Target, an NmrA family NAD(P)-binding protein from Streptomyces: MVDLPLPAERPLQQLGRADLGAFTAKVLFDPSSYIGQRIELASDAPTPLGMAAALGAALGREVRHERLPLGAVTNPDMHAMWAFLNGPGYRVDILSLHGVHPDISWTRYSDWAERVWAVAR

Starting minibinder: DERFYRRYGKNMTPEEAAEFLAEFFIDVEDEDDEDFVKEFIIDGQPVTVYYSPNDDPVSIQIDDNIVIFFSFDSTSFGGNVKAVVIYINAKK

This is the structural model for those sequences.
Amino acid sequence: MVDLPLPAERPLQQLGRADLGAFTAKVLFDPSSYIGQRIELASDAPTPLGMAAALGAALGREVRHERLPLGAVTNPDMHAMWAFLNGPGYRVDILSLHGVHPDISWTRYSDWAERVWAVAR
Amino acid sequence: DERFYRRYGKNMTPEEAAEFLAEFFIDVEDEDDEDFVKEFIIDGQPVTVYYSPNDDPVSIQIDDNIVIFFSFDSTSFGGNVKAVVIYINAKK
Repeated sequence: MVDLPLPAERPLQQLGRADLGAFTAKVLFDPSSYIGQRIELASDAPTPLGMAAALGAALGREVRHERLPLGAVTNPDMHAMWAFLNGPGYRVDILSLHGVHPDISWTRYSDWAERVWAVAR
Repeated sequence: DERFYRRYGKNMTPEEAAEFLAEFFIDVEDEDDEDFVKEFIIDGQPVTVYYSPNDDPVSIQIDDNIVIFFSFDSTSFGGNVKAVVIYINAKK
């Protein structure tokens, strides 16, 4: 079950941990190219429906999506986060980012889901 | 804190460093609250990486010269992180 306080077709930008590792390694090997920069990273932007489909394929069983009301999120930090994601959200230019860093094998959510959850079938 | 110190006498390629760092970030997701110090050999030069997962913001320090700050959203959906803002400062 993918239960998120987010519209079913709203993209949710995400960064795979492997991609963060790869980017950090680029900084380690060429720090002068990155000093003074503020860089926003994202690997993929699946929708909640897309996440449910990817998880279902990886697990070999139906995974459903249900949109939660934002008001049902009572933790203040989590509520603020989901309000941000329902409003402005992250706006990484993923195509441009990946084009500048083609040496990183950026992770698609569906490929990540298959690698992590297929063994659970 | 030196309790998680590890020494690496191997000259790592960027790919090897990326894989190592990715595994490290996965370990932090288990909420182990551990500071971390690692030495790398990069192009024949020793580089010390400090990881401070309990700081706000979370940081990686590279020798005395560079600090990388991470801005994470604290949400968990299968081990991925929301889109991350990285701010890279020279430390003199």

All structures and binding outcomes here are computational predictions, and none has been measured.

## Mutant 1

Problem: In the starting binder, our first template, Leu21 in helix 1 goes to Ala and Ala83 in strand 5 to Arg. How does the mutant rank?

Solution: It ranks lower. The model places neither binder on the target with confidence, so contacts cannot explain the difference.

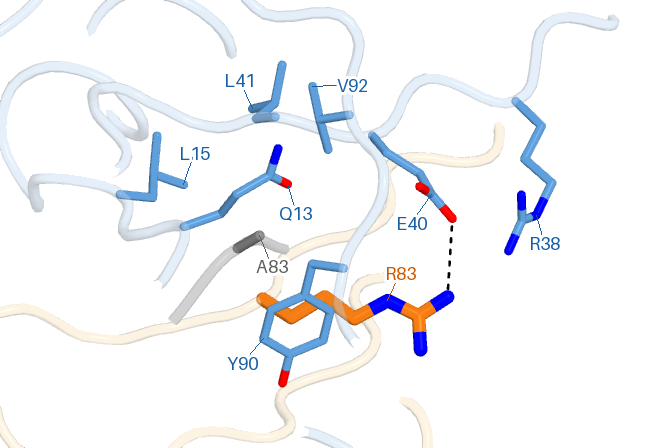
Ala83 to Arg near target Gln13, Glu40 and Tyr90, with the old side chain gray, the new one orange and target residues blue. The close-ups each come from a single predicted structure, whose polar contacts are dashed; a bond that most other predictions lack is treated as absent in the text.

## Mutant 2

Problem: What does Val49 to Arg, in the binder's strand 2, do?

Solution: The ranking hardly moves, and the template stays. Trading a hydrophobic side chain for a charged one here leaves the binding position unresolved.

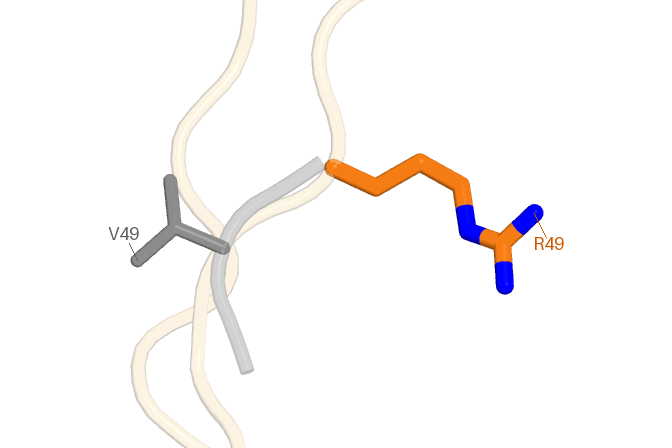
Val49 to Arg, with no target residue near enough to draw.

## Mutant 3

Problem: How does the binder fare with Ala83 to Asn?

Solution: It ranks higher and becomes the template. The model now settles on a pose, with Asn83 hydrogen-bonding to target Gln13 and resting against Tyr90. An amide can donate and accept hydrogen bonds, which may supply an anchor that alanine's methyl cannot.

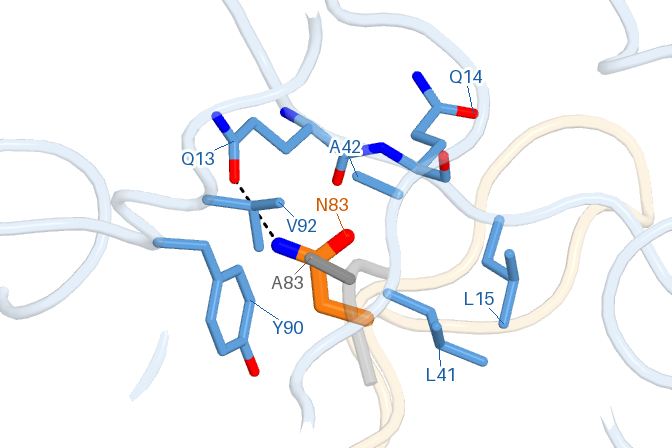
Ala83 to Asn near target Gln13 and Tyr90.

## Mutant 4

Problem: What follows from Ile62 to Glu, in the binder's strand 3?

Solution: The mutant is less likely to bind, by the model. Ile62 lies against target Leu28 and Pro31, whereas with Glu the pose becomes uncertain again. A short, negatively charged side chain probably suits this nonpolar patch poorly.

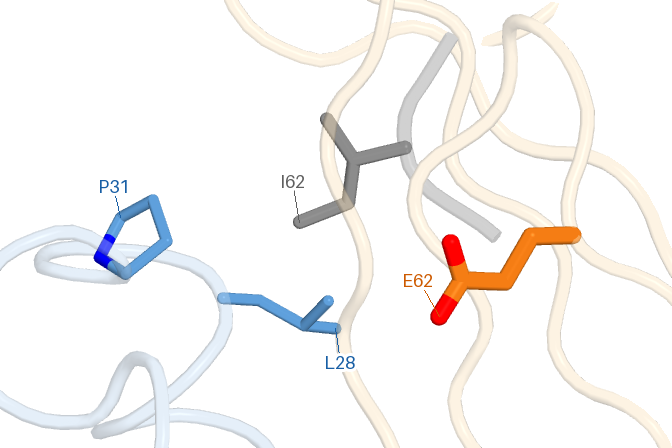
Ile62 to Glu, overlaid on the earlier pose beside target Leu28 and Pro31.

## Mutant 5

Problem: The binder takes Ile26 to Glu in a loop, Ile42 to Gln in strand 1 and Phe70 to Met in strand 4. What results?

Solution: It scores about level with the template, which is kept. Positions 26 and 42 still touch target Arg17 and Phe29 respectively, and Glu26 gains no salt bridge. Met70 keeps target Thr24 but loses Leu20, and binder Ile88 loses its backbone bond to target Gln37, without evident net cost.

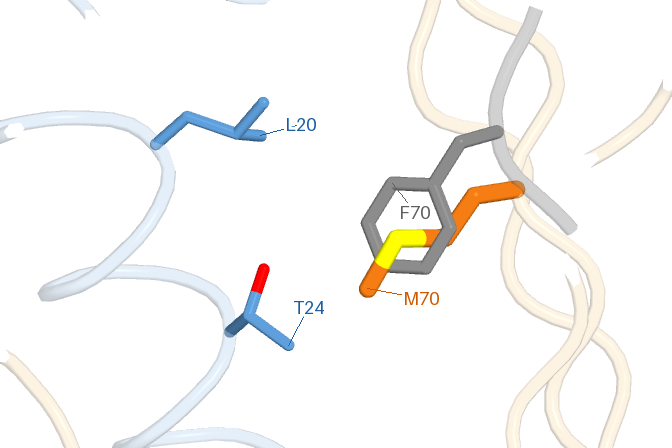
Phe70 to Met beside target Leu20 and Thr24.

## Mutant 6

Problem: Does Val81 to Phe, in the loop before strand 5, matter?

Solution: The modelled interface improves, and this is the new template. Val81 touches target Leu15 and Gly16; Phe81 lies against Arg17 and Leu20 and bonds backbone to backbone with Leu15. Binder Asn80 gains hydrogen bonds to target Gln14 and Trp112. The larger ring plausibly seats the loop, outweighing a lost salt bridge between binder Glu29 and target Arg17.

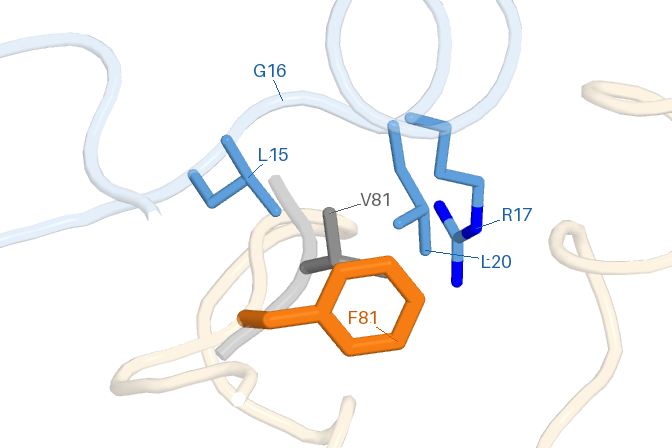
Val81 to Phe among target Leu15, Gly16, Arg17 and Leu20.

## Mutant 7

Problem: What is the effect of Phe25 to Leu, in helix 1, with Asn83 to Leu?

Solution: The mutant scores below the template. Leu25 keeps target Leu20 and adds Thr24. In the template Asn83 now hydrogen-bonds to target Glu40; Leu83 cannot, and only grazes Tyr90. Binder Asn80 also loses its hydrogen bonds. These polar losses may matter, though neither substitution is isolated.

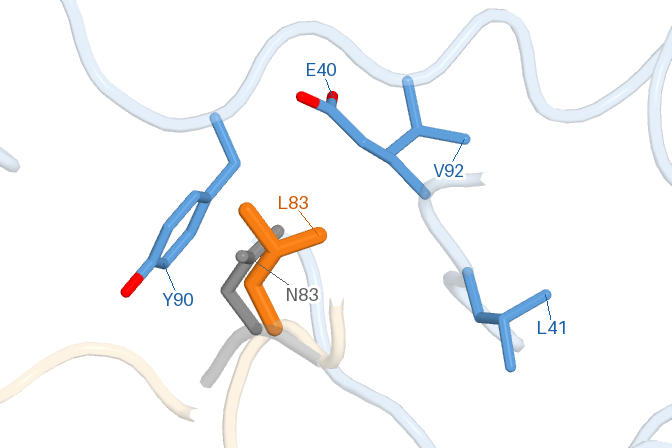
Asn83 to Leu near target Glu40 and Tyr90.

## Mutant 8

Problem: How does Ile60 to Met, in strand 3, combine with Ile86 to Trp, in strand 5?

Solution: The modelled interface deteriorates. Met60 makes firmer contact with target Thr24, but Trp86 leaves target Phe23 for Leu15, and its backbone bond moves from Ile39 to Leu41. Binder Asn80 and Phe81 lose their hydrogen bonds. The bulky indole may displace the strand, although Met60 could contribute.

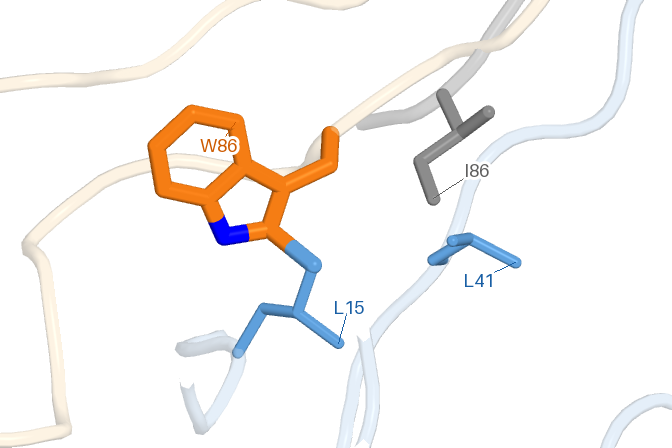
Ile86 to Trp beside target Leu15 and Leu41, with the old binder overlaid on the new pose.

## Mutant 9

Problem: Strand 5 takes Asn83 to Asp and Tyr87 to Trp. Where does this rank?

Solution: It ranks lower. Trp87 lies on target Arg38 as tyrosine does. Asp83 gives up target Glu40 for a backbone-mediated hydrogen bond with Tyr90, and binder Phe77 leaves target Leu4, Leu12 and Trp82. Repulsion between Asp83 and Glu40 is plausible, but the paired substitutions leave the cause open.

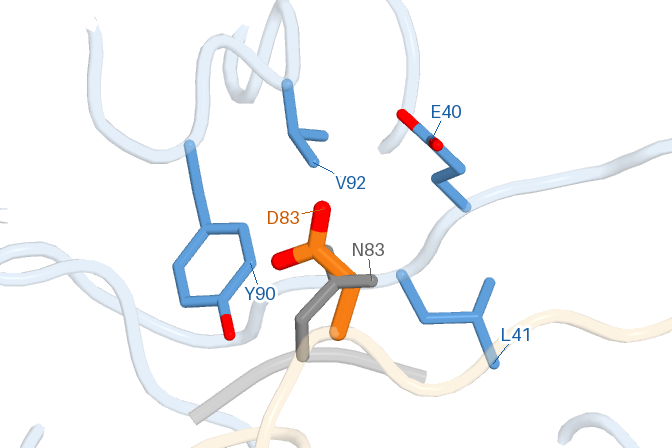
Asn83 to Asp near target Glu40 and Tyr90.

## Mutant 10

Problem: What happens when Phe25 to Leu accompanies the loop substitutions Ser76 to Asp and Gly78 to Ser?

Solution: The binder is predicted to bind more weakly. Leu25 retains target Leu20, Ser78 skims Trp112 as glycine does, and Asp76 gains a salt bridge to Arg17. The loop rearranges, however: binder Thr75 and Phe77 bond to the backbone of target Leu15, and Phe77 abandons target Leu4, Leu12 and Trp82. The new polar contacts apparently fail to compensate.

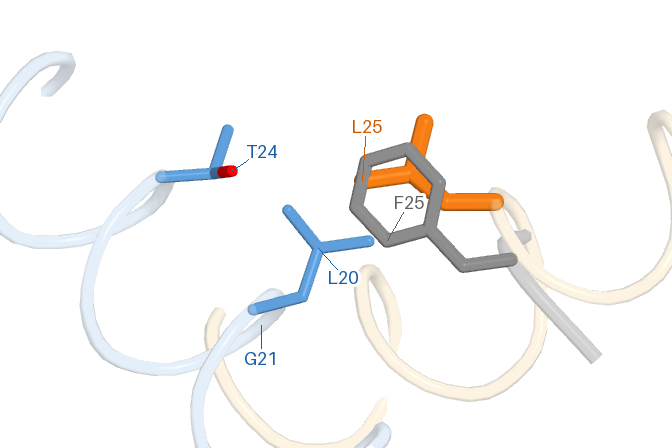
Phe25 to Leu beside target Leu20, Gly21 and Thr24.

## Mutant 11

Problem: What does Phe70 to Met do by itself?

Solution: The modelled interface deteriorates. Phe70 touches target Leu20, while Met70 finds no consistent partner and binder Asn80 loses its hydrogen bonds. The rigid ring may help support the loop. Mutant 5 tolerates methionine, but has other substitutions and lacks Phe81, so the cost seems to depend on context.

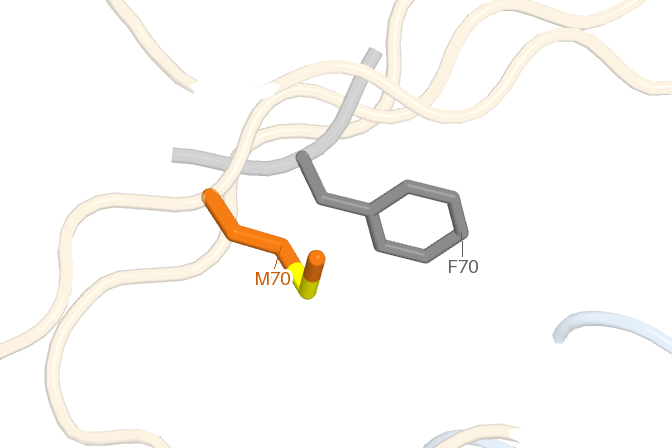
Phe70 to Met, with the old binder overlaid on the new pose and no target residue near enough to draw.

## Mutant 12

Problem: How does the binder respond to Pro14 to Glu, in helix 1, with Ile62 to Lys?

Solution: It is predicted to bind more tightly and becomes the template. Glu14 keeps target Phe29 and adds Ala25, despite the like charge of target Asp103 nearby. Lys62 still lies along target Leu28 and now hydrogen-bonds to its backbone, while binder Ile60 and Ile68 close onto that leucine. Lysine offers a long nonpolar stem and a donor tip, unlike the glutamate of mutant 4, though credit cannot be divided between the substitutions.

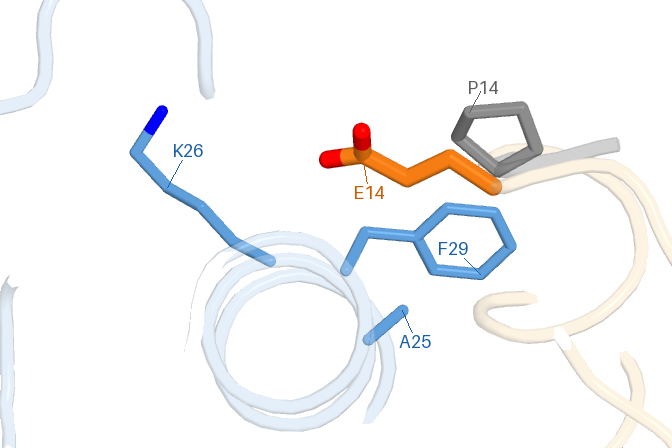
Pro14 to Glu beside target Ala25, Lys26 and Phe29.

## Mutant 13

Problem: Ser71 goes to Tyr in strand 4, and Ile86 to Val and Ala90 to Arg in strand 5. How does this compare?

Solution: It scores above the template and replaces it. Position 71 has no lasting target contact either way, and Arg90 touches target Ile35 as alanine does. Val86 keeps target Phe23 and the backbone bond to Ile39, with its side chain now meeting Leu41. Binder Glu14 gains a salt bridge to target Lys26, and binder Phe77 regains target Leu4. A subtle resettling may explain the gain, with no single substitution identifiable as its source.

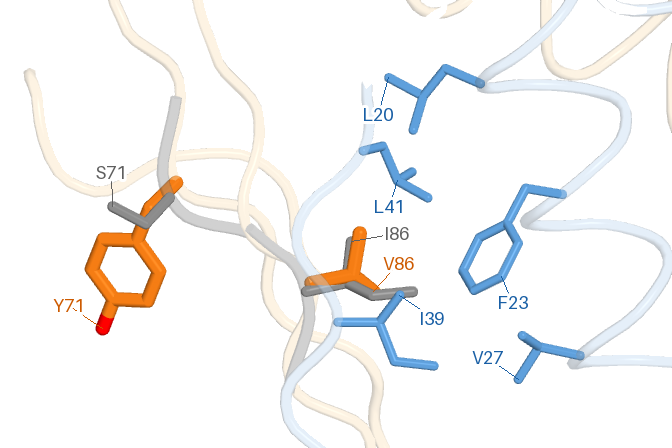
Ile86 to Val and Ser71 to Tyr, with target Phe23, Ile39 and Leu41.

## Mutant 14

Problem: What comes of Ile42 to Val, Val84 to Ala and Ile88 to Val, the latter pair in strand 5?

Solution: The mutant ranks lower. Val42 and Val88 keep their partners, but Ala84 loses target Leu15. Binder Ile60 slips off target Leu28, and binder Phe77 off target Leu4. Every substitution removes carbon, so looser hydrophobic packing is a reasonable inference.

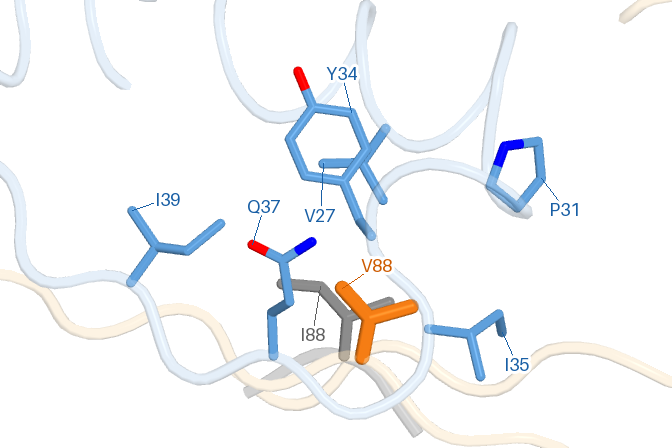
Ile88 to Val among target Val27, Tyr34, Ile35 and Gln37.

## Mutant 15

Problem: Do Leu21 to Ile and Ile26 to Leu change the prediction?

Solution: The ranking is essentially unchanged, and the template stays. Ile21 keeps target Thr24 and Ala25 and adds Gly21; Leu26 still touches target Arg17. These sites seem to accept either isomer.

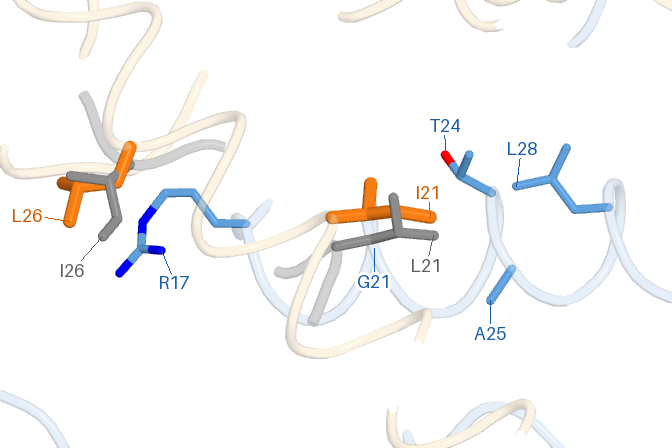
Leu21 to Ile and Ile26 to Leu, with target Arg17, Gly21, Thr24 and Ala25.

## Mutant 16

Problem: What does Val84 to Ala do alone?

Solution: By the model, the mutant is less likely to bind. The backbone bond to target Leu41 survives, but alanine reaches neither Leu15 nor Leu20. Valine's branches probably fill the space between these leucines, which could also account for mutant 14.

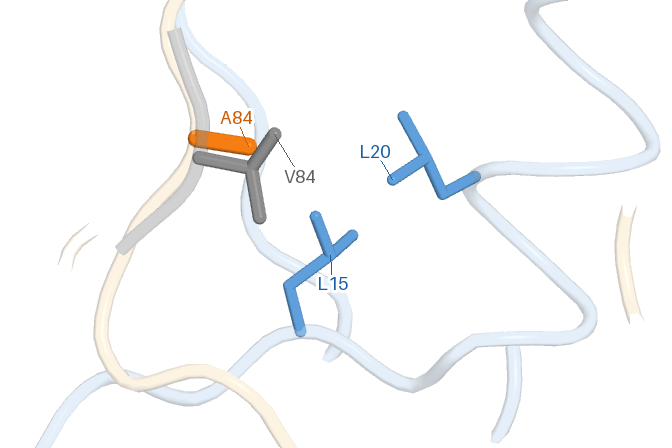
Val84 to Ala beside target Leu15 and Leu20.

## Mutant 17

Problem: How does Lys82 to Tyr, in strand 5, fare?

Solution: It scores much the same and is not carried forward. Lys82 touches target Met81 and Leu85; Tyr82 touches Leu12, Gln14, Met81 and Trp82. Binder Phe77 loses target Leu4, so the wider contact may be only a trade.

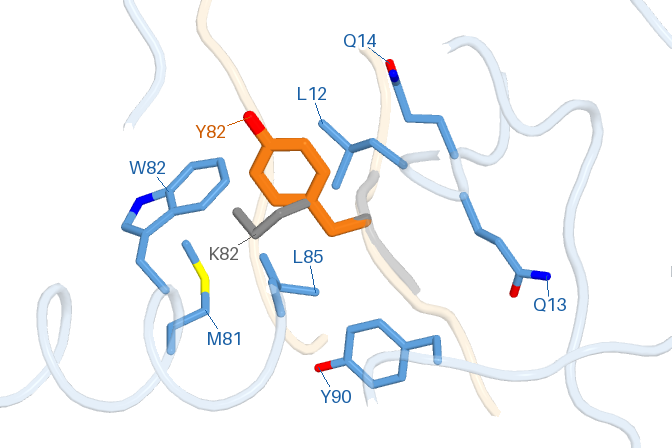
Lys82 to Tyr among target Leu12, Gln14, Met81, Trp82 and Leu85.

## Mutant 18

Problem: What is the result of Asn80 to Asp in the binder's loop?

Solution: Predicted binding is weaker. Asp80 keeps target Trp112 and gains a salt bridge and a backbone bond with Arg17, but loses Gln14 and Leu15. Binder Asn83 also parts from target Glu40. The charge may draw the loop away from the arrangement the neutral amide supports.

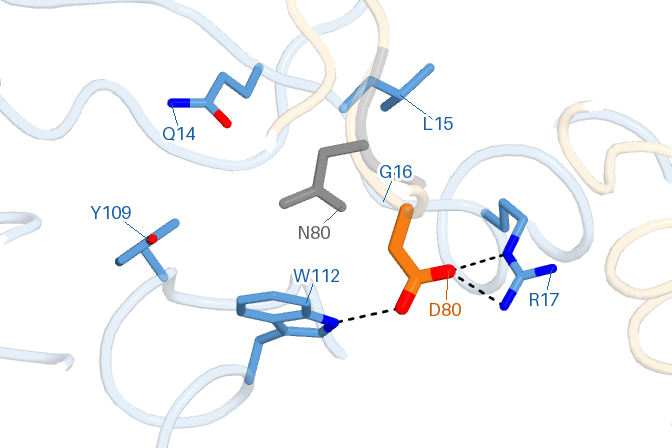
Asn80 to Asp near target Gln14, Leu15, Arg17 and Trp112.

## Mutant 19

Problem: What does Val84 to Tyr do?

Solution: The mutant ranks far lower. Tyr84 still touches target Leu15 and Leu20, but its backbone bond to Leu41 is gone. Binder Asp73 and Asn80 lose hydrogen bonds to target Tyr90 and Gln14 respectively. The ring probably pries the strands apart: where alanine seems too small, tyrosine seems too large.

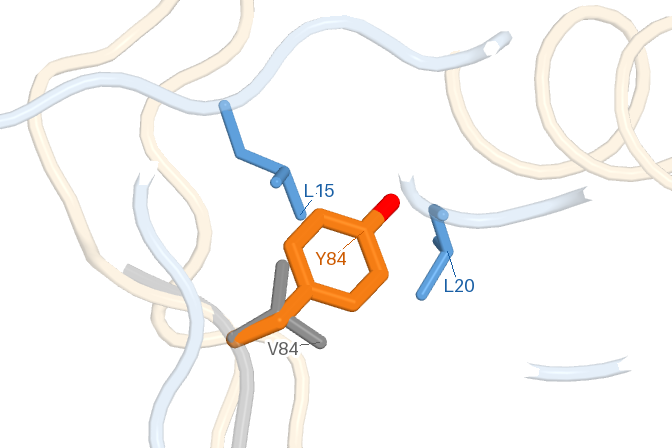
Val84 to Tyr beside target Leu15 and Leu20.

## What the target wants

Mutant 13 is the best design, ranking far above the start with a confidently predicted interface. It carries Pro14 to Glu, Ile62 to Lys, Ser71 to Tyr, Val81 to Phe, Ala83 to Asn, Ile86 to Val and Ala90 to Arg.

Its sequence: DERFYRRYGKNMTEEEAAEFLAEFFIDVEDEDDEDFVKEFIIDGQPVTVYYSPNDDPVSIQKDDNIVIFFYFDSTSFGGNFKNVVVYINRKK

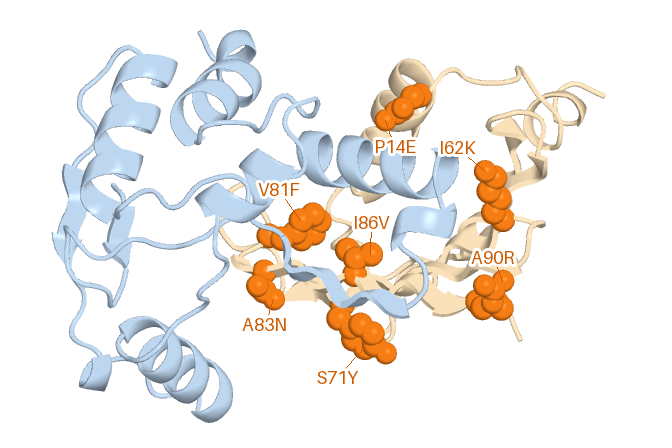
The final complex, with the target pale blue, the binder pale orange and side chains that differ from the start as orange spheres.

The predictions favor a binder strand that pairs with the target's strand from Gly36 to Leu41, through the backbones of binder positions 84, 86 and 88. Their side chains are best branched and hydrophobic: valine at 84 against target Leu15 and Leu20, valine at 86 against Phe23 and Leu41, and isoleucine at 88 against Val27, Tyr34 and Ile35.

Just before this stretch, the model prefers neutral amides at binder 80, for target Gln14 and Trp112, and at 83, for target Glu40. It also favors phenylalanine at binder 70 and 81, against target Leu20. The best design covers target Leu28 with hydrophobic side chains and binder Lys62, and pairs binder Glu14 with target Lys26. Binder positions 21, 26 and 82 appear more forgiving.

The predictions argue against shrinking binder Val84, against bulky rings at 84 and probably 86, and against acids at 62, 80 and possibly 83. They do not reward a new salt bridge to target Arg17 when it comes at the cost of the loop's existing contacts.